A leucine at the start of a helix sits in the middle of this site, with acidic side chains nearby and a strand and loop stretching away to one side. It belongs to the target, a MarR family winged helix-turn-helix transcriptional regulator from Rhodobacterales.

Target sequence: MTEPSALPNMPGHLIRLMQQHATAVFHEAMRREGQEITPVQFAAMVVLAERPGLDQAGLARAIAHDRATIGGVVRRLVEKGAISRVPDLDDRRAFRLELTLEGSDWLAQLQPLVARVQDSILDGLEPGERATLMALMRKLVVRKG

The starting design, a 79-residue minibinder: SSSETQEILRRFYDILSDLLEYIEKNSNGSDIDKILIEMAKSIRNSVEKYLRKGGGVSPLALAFVARQILEIRRAFASN

The predicted pose of the binder on its target:
């Protein structure tokens, strides 16, 4: 095979293009709804709703992101009033993260919008193709994890 | 509904006000007490803003307020 090495045929490149696509679909949907939030910020809010009281390192592990990126996410969500840093009541030298009332309400408003985004990411695939793609992606991710 | 949500928010406001009064009267000025007072004040301020705006707030947000109130009570009782 003399021509298979072209960039469009590399799995790593295709995965990067798919990630860019998912981010673009998310961003456009939020823009249309007047919402200023990124996918990683949304994920952080979901995790904190389910597991309140994580510190920043715990949040980074829970959403599988590097700590430097999560530091910026936390700072931005605090600035927006969506989460707060509160002293750990059992270890006052530590801080924990939790949603505010405003953040909890905002998350509830975002959830149906984000659900539509997830559906739109796979637009253009038949239902059977969607199911196959999801299964294959989970197979690869579970082996890594 | 918006009417039911507003009634629940009024109840939370009253509960937080009573909790603050109790903590402030019984506080020894410890760092833990100061933290609990600030947490309760912050939540009550947020509840007050929603009361002034009118309208609704999600059931998940109301559950969050209830959990925070219980946590503050537990922490103060353990102090």

All structures and outcomes here are in silico predictions, not measurements.

That leucine is the target's L101, and the binder meets it with S46 and Y50 from helix 2 and V65 from helix 3. The binder's Y50, V57, S58 and A61 gather around the target's D105. Farther along, binder Q68 hydrogen-bonds to target E98, and binder I35 rests against the target's P87, L89 and R92.

What does K49→R do in the binder's helix 2?

Result: It performs about the same as the starting design in silico and is not kept. The lysine only grazes the target's E102, whereas arginine forms a salt bridge with it. A new charge pair does not necessarily improve a design, perhaps because water competes for both partners.

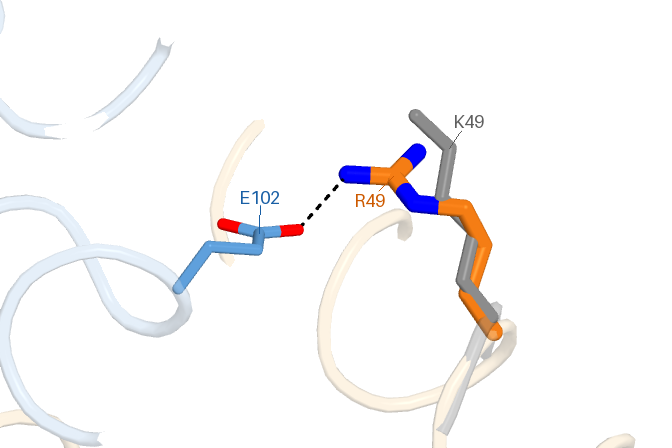
K49→R beside the target's E102, with the old side chain in gray, the new one in orange and the target in blue. These views use one predicted model apiece and draw its polar contacts as dashes; some don't hold up in repeat predictions, and the text doesn't count them.

How does V57→Q/F64→L fare, with one edit in the loop before helix 3 and one in the helix itself?

Result: The pair underperforms the starting design in silico and is dropped. Originally, V57 lies against the target's D105, and F64 against its L99 and S104. The edited binder cannot be placed reliably on the target, so there are no new contacts to explain the loss, and neither edit can be singled out.

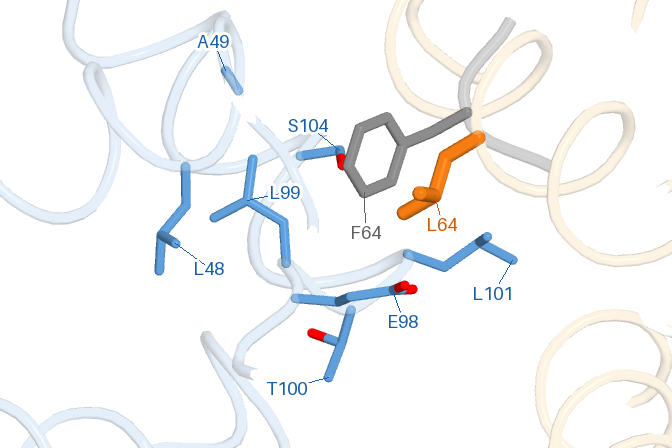
F64→L, with target residues including L99, L101 and S104.

What comes of D31→Y/F64→M, in helices 2 and 3?

Result: This version outperforms the start in silico and becomes the best design so far. Where D31 hardly reaches the target's R92, tyrosine leans on it and hydrogen-bonds to its backbone. The flexible M64 keeps the contact with target L99 that the rigid phenylalanine made, and binder K49 gains a salt bridge to target E102. This trial alone cannot divide the credit between the edits.

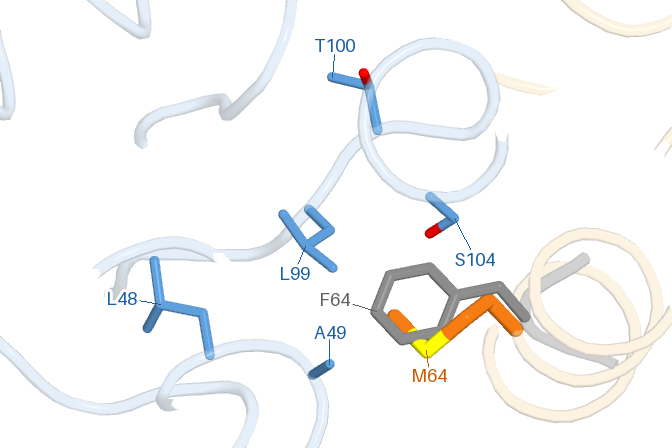
F64→M, with target residues including L99, T100 and S104.

What happens with I32→L/Y50→F, both in helix 2?

Result: In silico it underperforms the best design so far, and neither edit stays. Phenylalanine still covers the target's L101, E102 and D105, but lacks the hydroxyl that bonded to D105. L32 sits more loosely on target L89 than isoleucine did. The binder's I35 also loses L89, and its Y31 loses the bond to the target's R92 backbone. Either region could account for the decline.

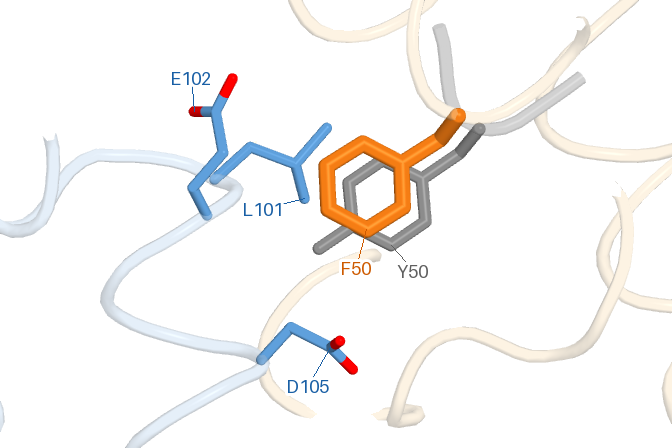
Y50→F against the target's L101, E102 and D105.

How does the design respond to Y31→E?

Result: It holds level in silico, and Y31 stays. Glutamate makes no lasting contact with the target, giving up both the ring's contact with target R92 and the backbone hydrogen bond. That suggests these interactions contribute little.

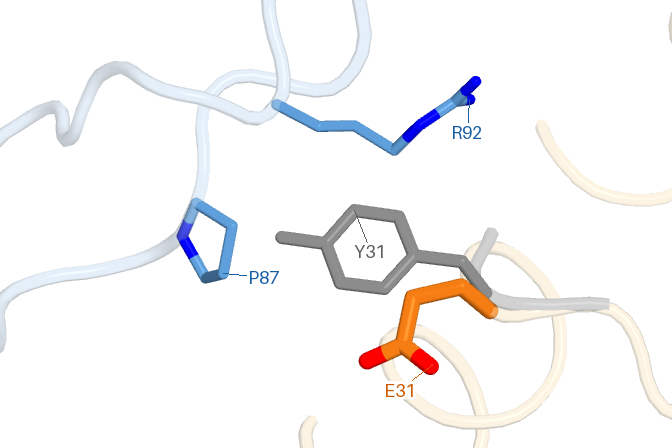
Y31→E near the target's P87 and R92.

What does V65→F do in helix 3?

Result: It underperforms by a wide margin in silico and is discarded. Valine sits directly against the target's L101, and with phenylalanine there is no dependable prediction of how the binder docks. A likely reading is that the space beside this leucine fits a compact hydrophobic group and cannot take a ring.

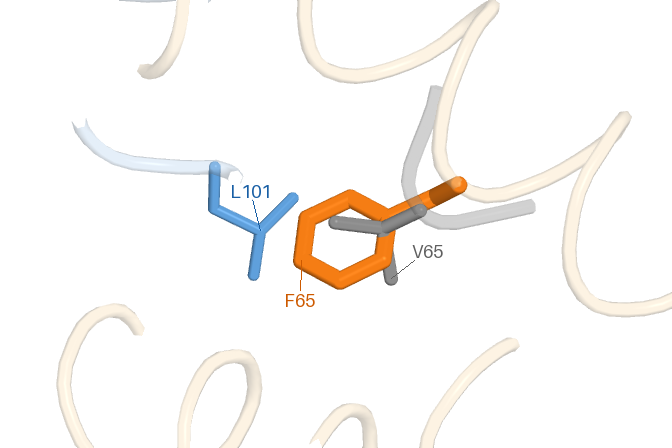
V65→F beside the target's L101.

What about M39→R, in helix 2?

Result: Arginine outperforms methionine in silico and is carried forward alongside Y31 and M64. Methionine makes a nonpolar contact with the target's V86, while arginine forms a salt bridge with its E98, also a strand residue. A long, positive side chain appears to suit this spot because it can reach and offset that negative charge.

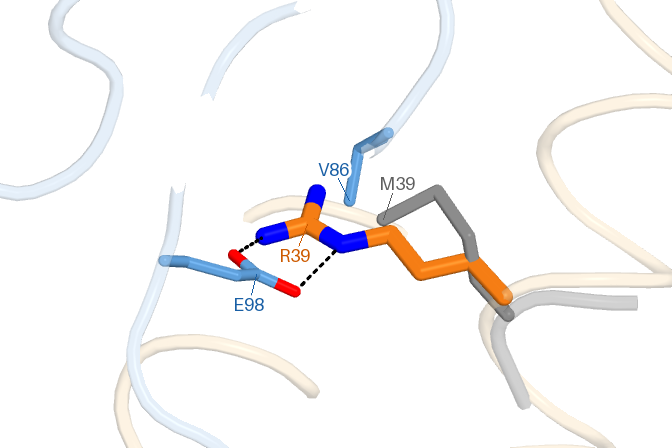
M39→R with the target's V86 and E98.

How does Y31→D/K49→R compare with the best design so far?

Result: The two designs are about even in silico, so nothing changes. Aspartate only brushes the target's R92, where tyrosine rested, and the binder's I35 picks up contact with that arginine. At binder position 49, lysine already pairs with target E102, and arginine simply makes the same salt bridge.

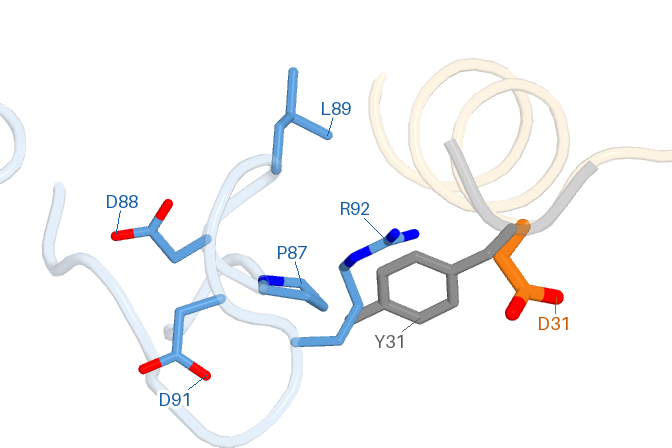
Y31→D, with target residues including P87, L89 and R92.

And what does Y31→D do alone?

Result: It makes no clear difference in silico, and tyrosine is retained. Again, position 31 largely lets go of the target's R92 while binder I35 comes into contact with it. Since restoring the original aspartate costs so little, the earlier gain from D31→Y/F64→M probably owes more to the methionine.

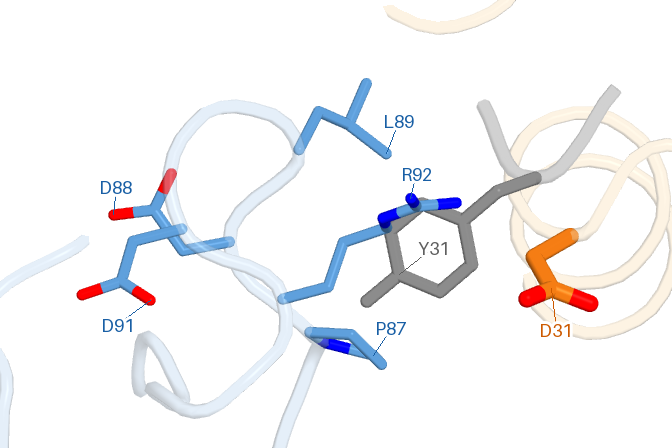
Y31→D near the target's P87, D88, L89, D91 and R92.

What follows from A61→Y, in helix 3?

Result: The design underperforms severely in silico, so alanine stays. Its methyl group tucks against the target's S104 and D105, and the tyrosine version yields no trustworthy arrangement of the complex. The two helices probably approach too closely here to admit a large side chain.

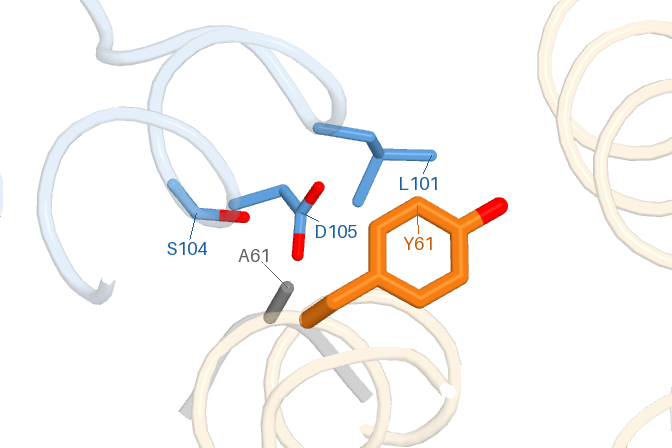
A61→Y facing the target's L101, S104 and D105.

How does Y50→K fare in helix 2?

Result: Lysine underperforms tyrosine in silico and is not adopted. It still touches the target's L101 and replaces the hydrogen bond to D105 with a salt bridge, but no longer covers E102. Binder S46 loses contact with target L101, and binder V57 with target D105, although the binder's S58 and L60 gain contacts. Opposite charge seems a poor substitute for a broad ring tipped with a hydroxyl.

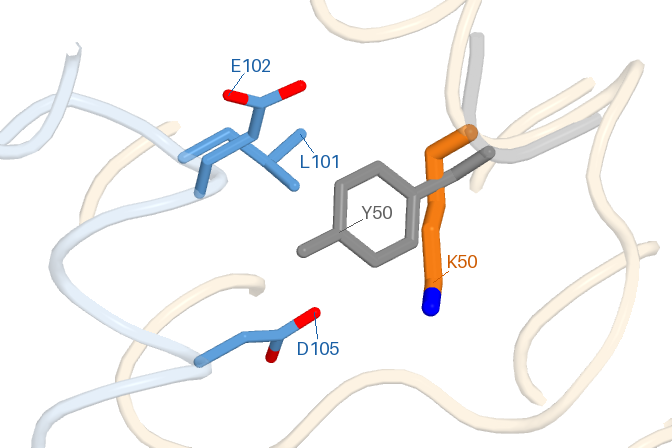
Y50→K with the target's L101, E102 and D105.

What does V57→R do in the binder's loop?

Result: In silico it greatly underperforms the best design so far, and valine remains. Arginine turns a simple contact with the target's D105 into a salt bridge, and the binder's Y50, S58 and L60 gain contacts too. However, binder S46 and K49 lose their bonds to target E102, and binder M64 leaves target S104. Making room for the long side chain may shift the binder at the expense of the wider interface.

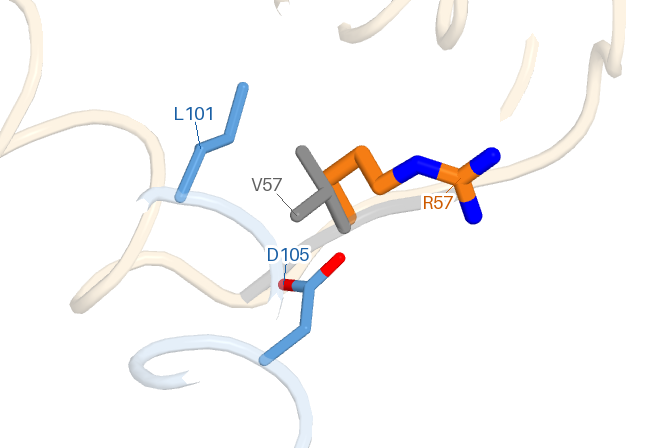
V57→R near the target's L101 and D105.

What comes of Y50→D/M64→I, in helices 2 and 3?

Result: The combination underperforms heavily in silico and is set aside. D50 keeps only the contact with target L101 and brings a negative charge near the acidic E102 and D105. Methionine by now spans the target's L99, T100, L101 and S104, whereas isoleucine reaches only S104. The binder's S46 and K49 lose their bonds to E102, while its S58, L60 and R67 gain contacts. Charge repulsion is a plausible cause, but the edits are not separated.

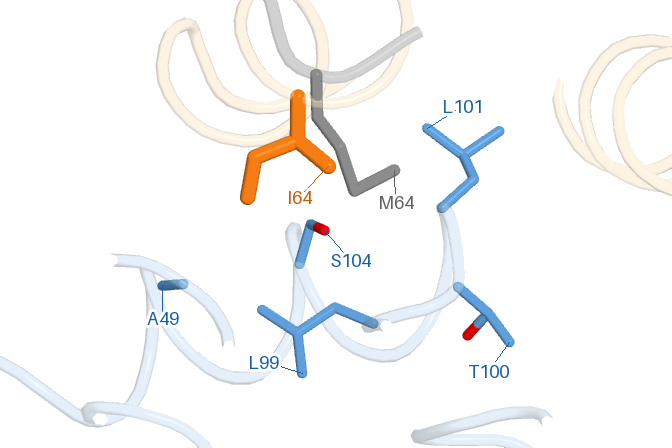
M64→I, with target residues including L99, T100, L101 and S104.

How does the design respond to A61→T?

Result: It underperforms by a large margin in silico, and the edit is dropped. Threonine adds hydrogen bonds to the target's S104 and the backbone of D105, residues that alanine merely touches. Meanwhile, binder K49 and Y50 lose contacts with target E102, and binder V57 parts from D105. Together with the tyrosine trial, this suggests that even modest extra bulk at 61 disturbs the fit.

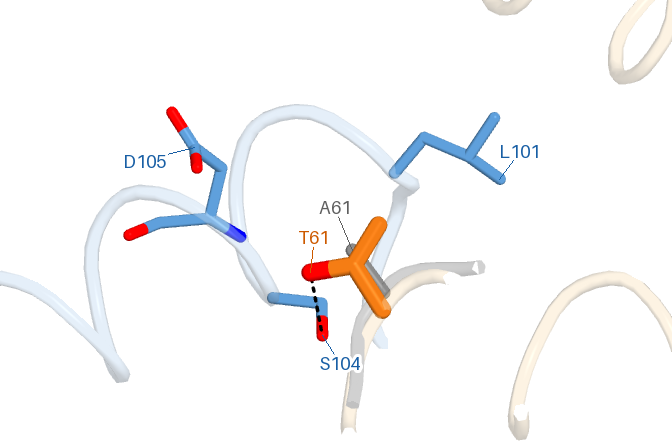
A61→T facing the target's L101, S104 and D105.

What happens with R39→H?

Result: Histidine underperforms in silico, leaving arginine in place. It touches the target's V86 and hydrogen-bonds to E98, but the salt bridge is gone. Histidine is shorter and mostly neutral, and the uncharged methionine also trails arginine, so reach combined with positive charge is the likely advantage.

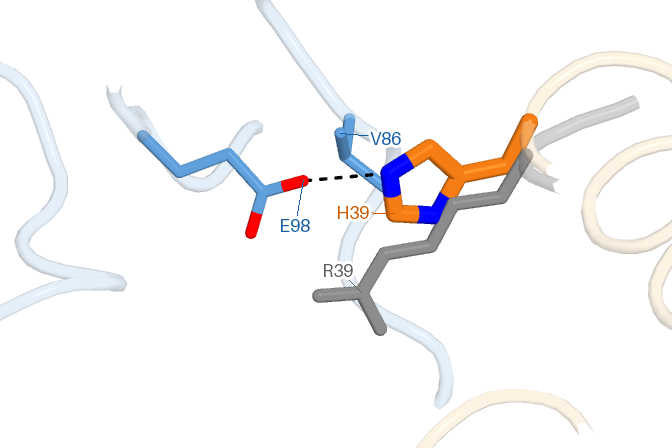
R39→H with the target's V86 and E98.

What about Y31→Q?

Result: The edit roughly ties with the best design so far in silico and is not kept. Glutamine only skims the target's R92, which tyrosine lies against. As with glutamate and aspartate, weakening this contact at the edge of the site has little predicted effect.

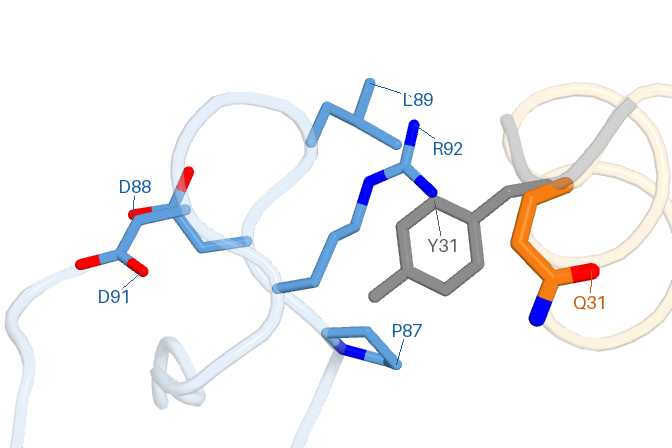
Y31→Q, with target residues including P87, L89 and R92.

What does M64→T do in helix 3?

Result: Threonine outperforms methionine in silico and joins the best design so far. It gives up the target's L99, T100 and L101 but stays against S104 and hydrogen-bonds to it. Binder S58 gains a hydrogen bond and closer contact with target D105, and binder R39 settles against target V86, though the salt bridge from binder K49 to target E102 is lost. A small side chain with a hydroxyl may both match the serine and let its neighbours sit closer.

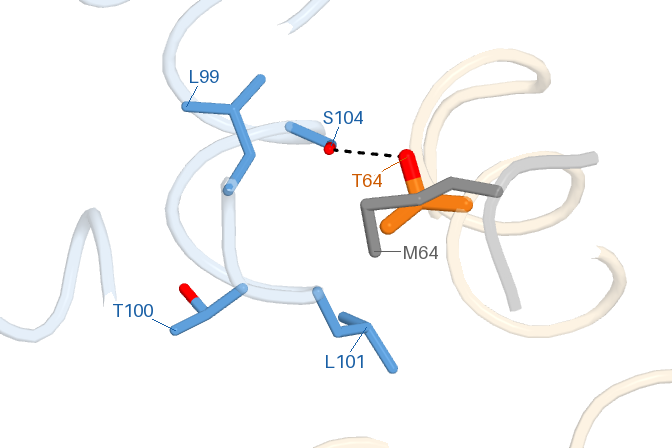
M64→T with the target's L99, T100, L101 and S104.

How does L36→M fare in helix 2?

Result: Performance is essentially unchanged in silico, so leucine stays. Both side chains make only glancing contact with the target's L89. The salt bridge between binder K49 and target E102 returns, with no evident benefit.

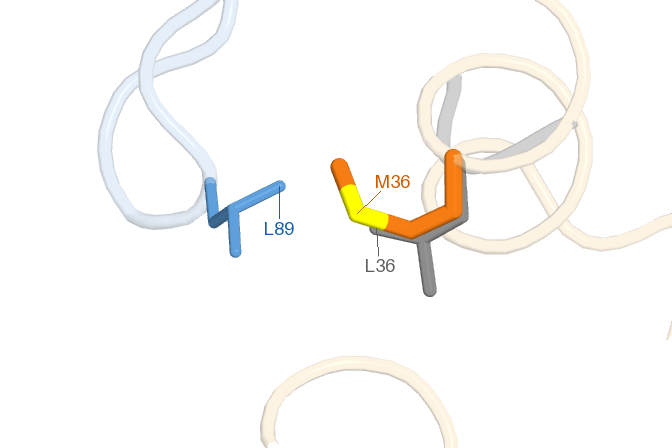
L36→M beside the target's L89.

What comes of Y31→D/S46→A, both in helix 2?

Result: The pair is on a par with the best design so far in silico and is not carried forward. This time D31 both touches the target's R92 and forms a salt bridge with it, while binder I32 loses target L89. Alanine keeps serine's contact with target L101 but cannot hydrogen-bond to E102. That bond may be dispensable, or the edits may offset each other.

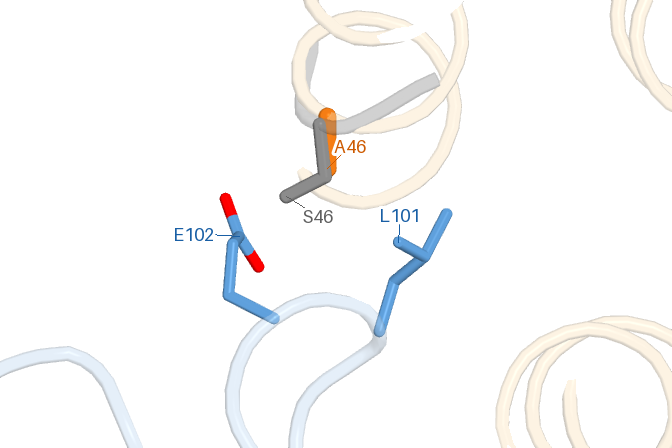
S46→A with the target's L101 and E102.

The best design overall carries D31→Y/M39→R/F64→T. It far outperforms the starting design in silico, and its interface is predicted with confidence.

Final sequence: SSSETQEILRRFYDILSDLLEYIEKNSNGSYIDKILIERAKSIRNSVEKYLRKGGGVSPLALATVARQILEIRRAFASN

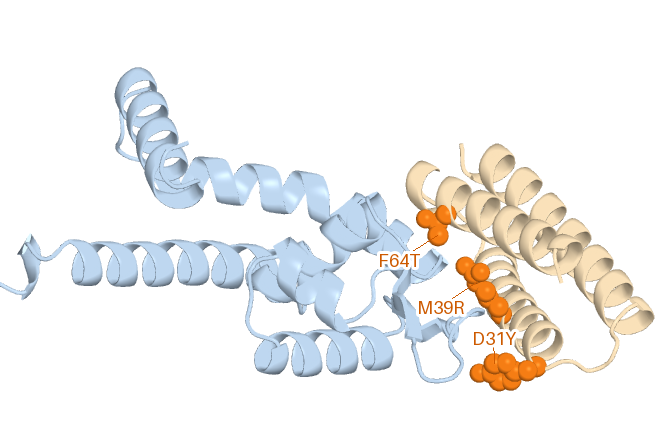
The whole final complex, with the target in pale blue, the binder in pale orange and the changed side chains Y31, R39 and T64 as orange spheres.

The predictions favor a close fit against the target helix that carries L101, S104 and D105. On the binder's helix 3, that means a tiny alanine at 61, a compact hydrophobic valine at 65, and a small hydrogen-bonding threonine at 64 opposite the target's S104. In the binder's loop they favor valine at 57, beside the S58 that bonds to target D105. On helix 2 they favor tyrosine at 50, whose ring covers target L101 while its hydroxyl reaches D105, and arginine at 39, which pairs with target E98 alongside the binder's Q68.

Binder positions 31, 36 and 49 tolerate the substitutions tried, and their contacts with the target's R92, L89 and E102 appear to add little predicted affinity. The changes to avoid are extra bulk at 61 or 65, a long charged side chain at 57, and replacement of the tyrosine at 50. Although the site is acidic, the predictions reward added positive charge opposite the target's E98 and penalize it at the positions tried around D105, where keeping the snug fit seems to matter more than gaining a salt bridge.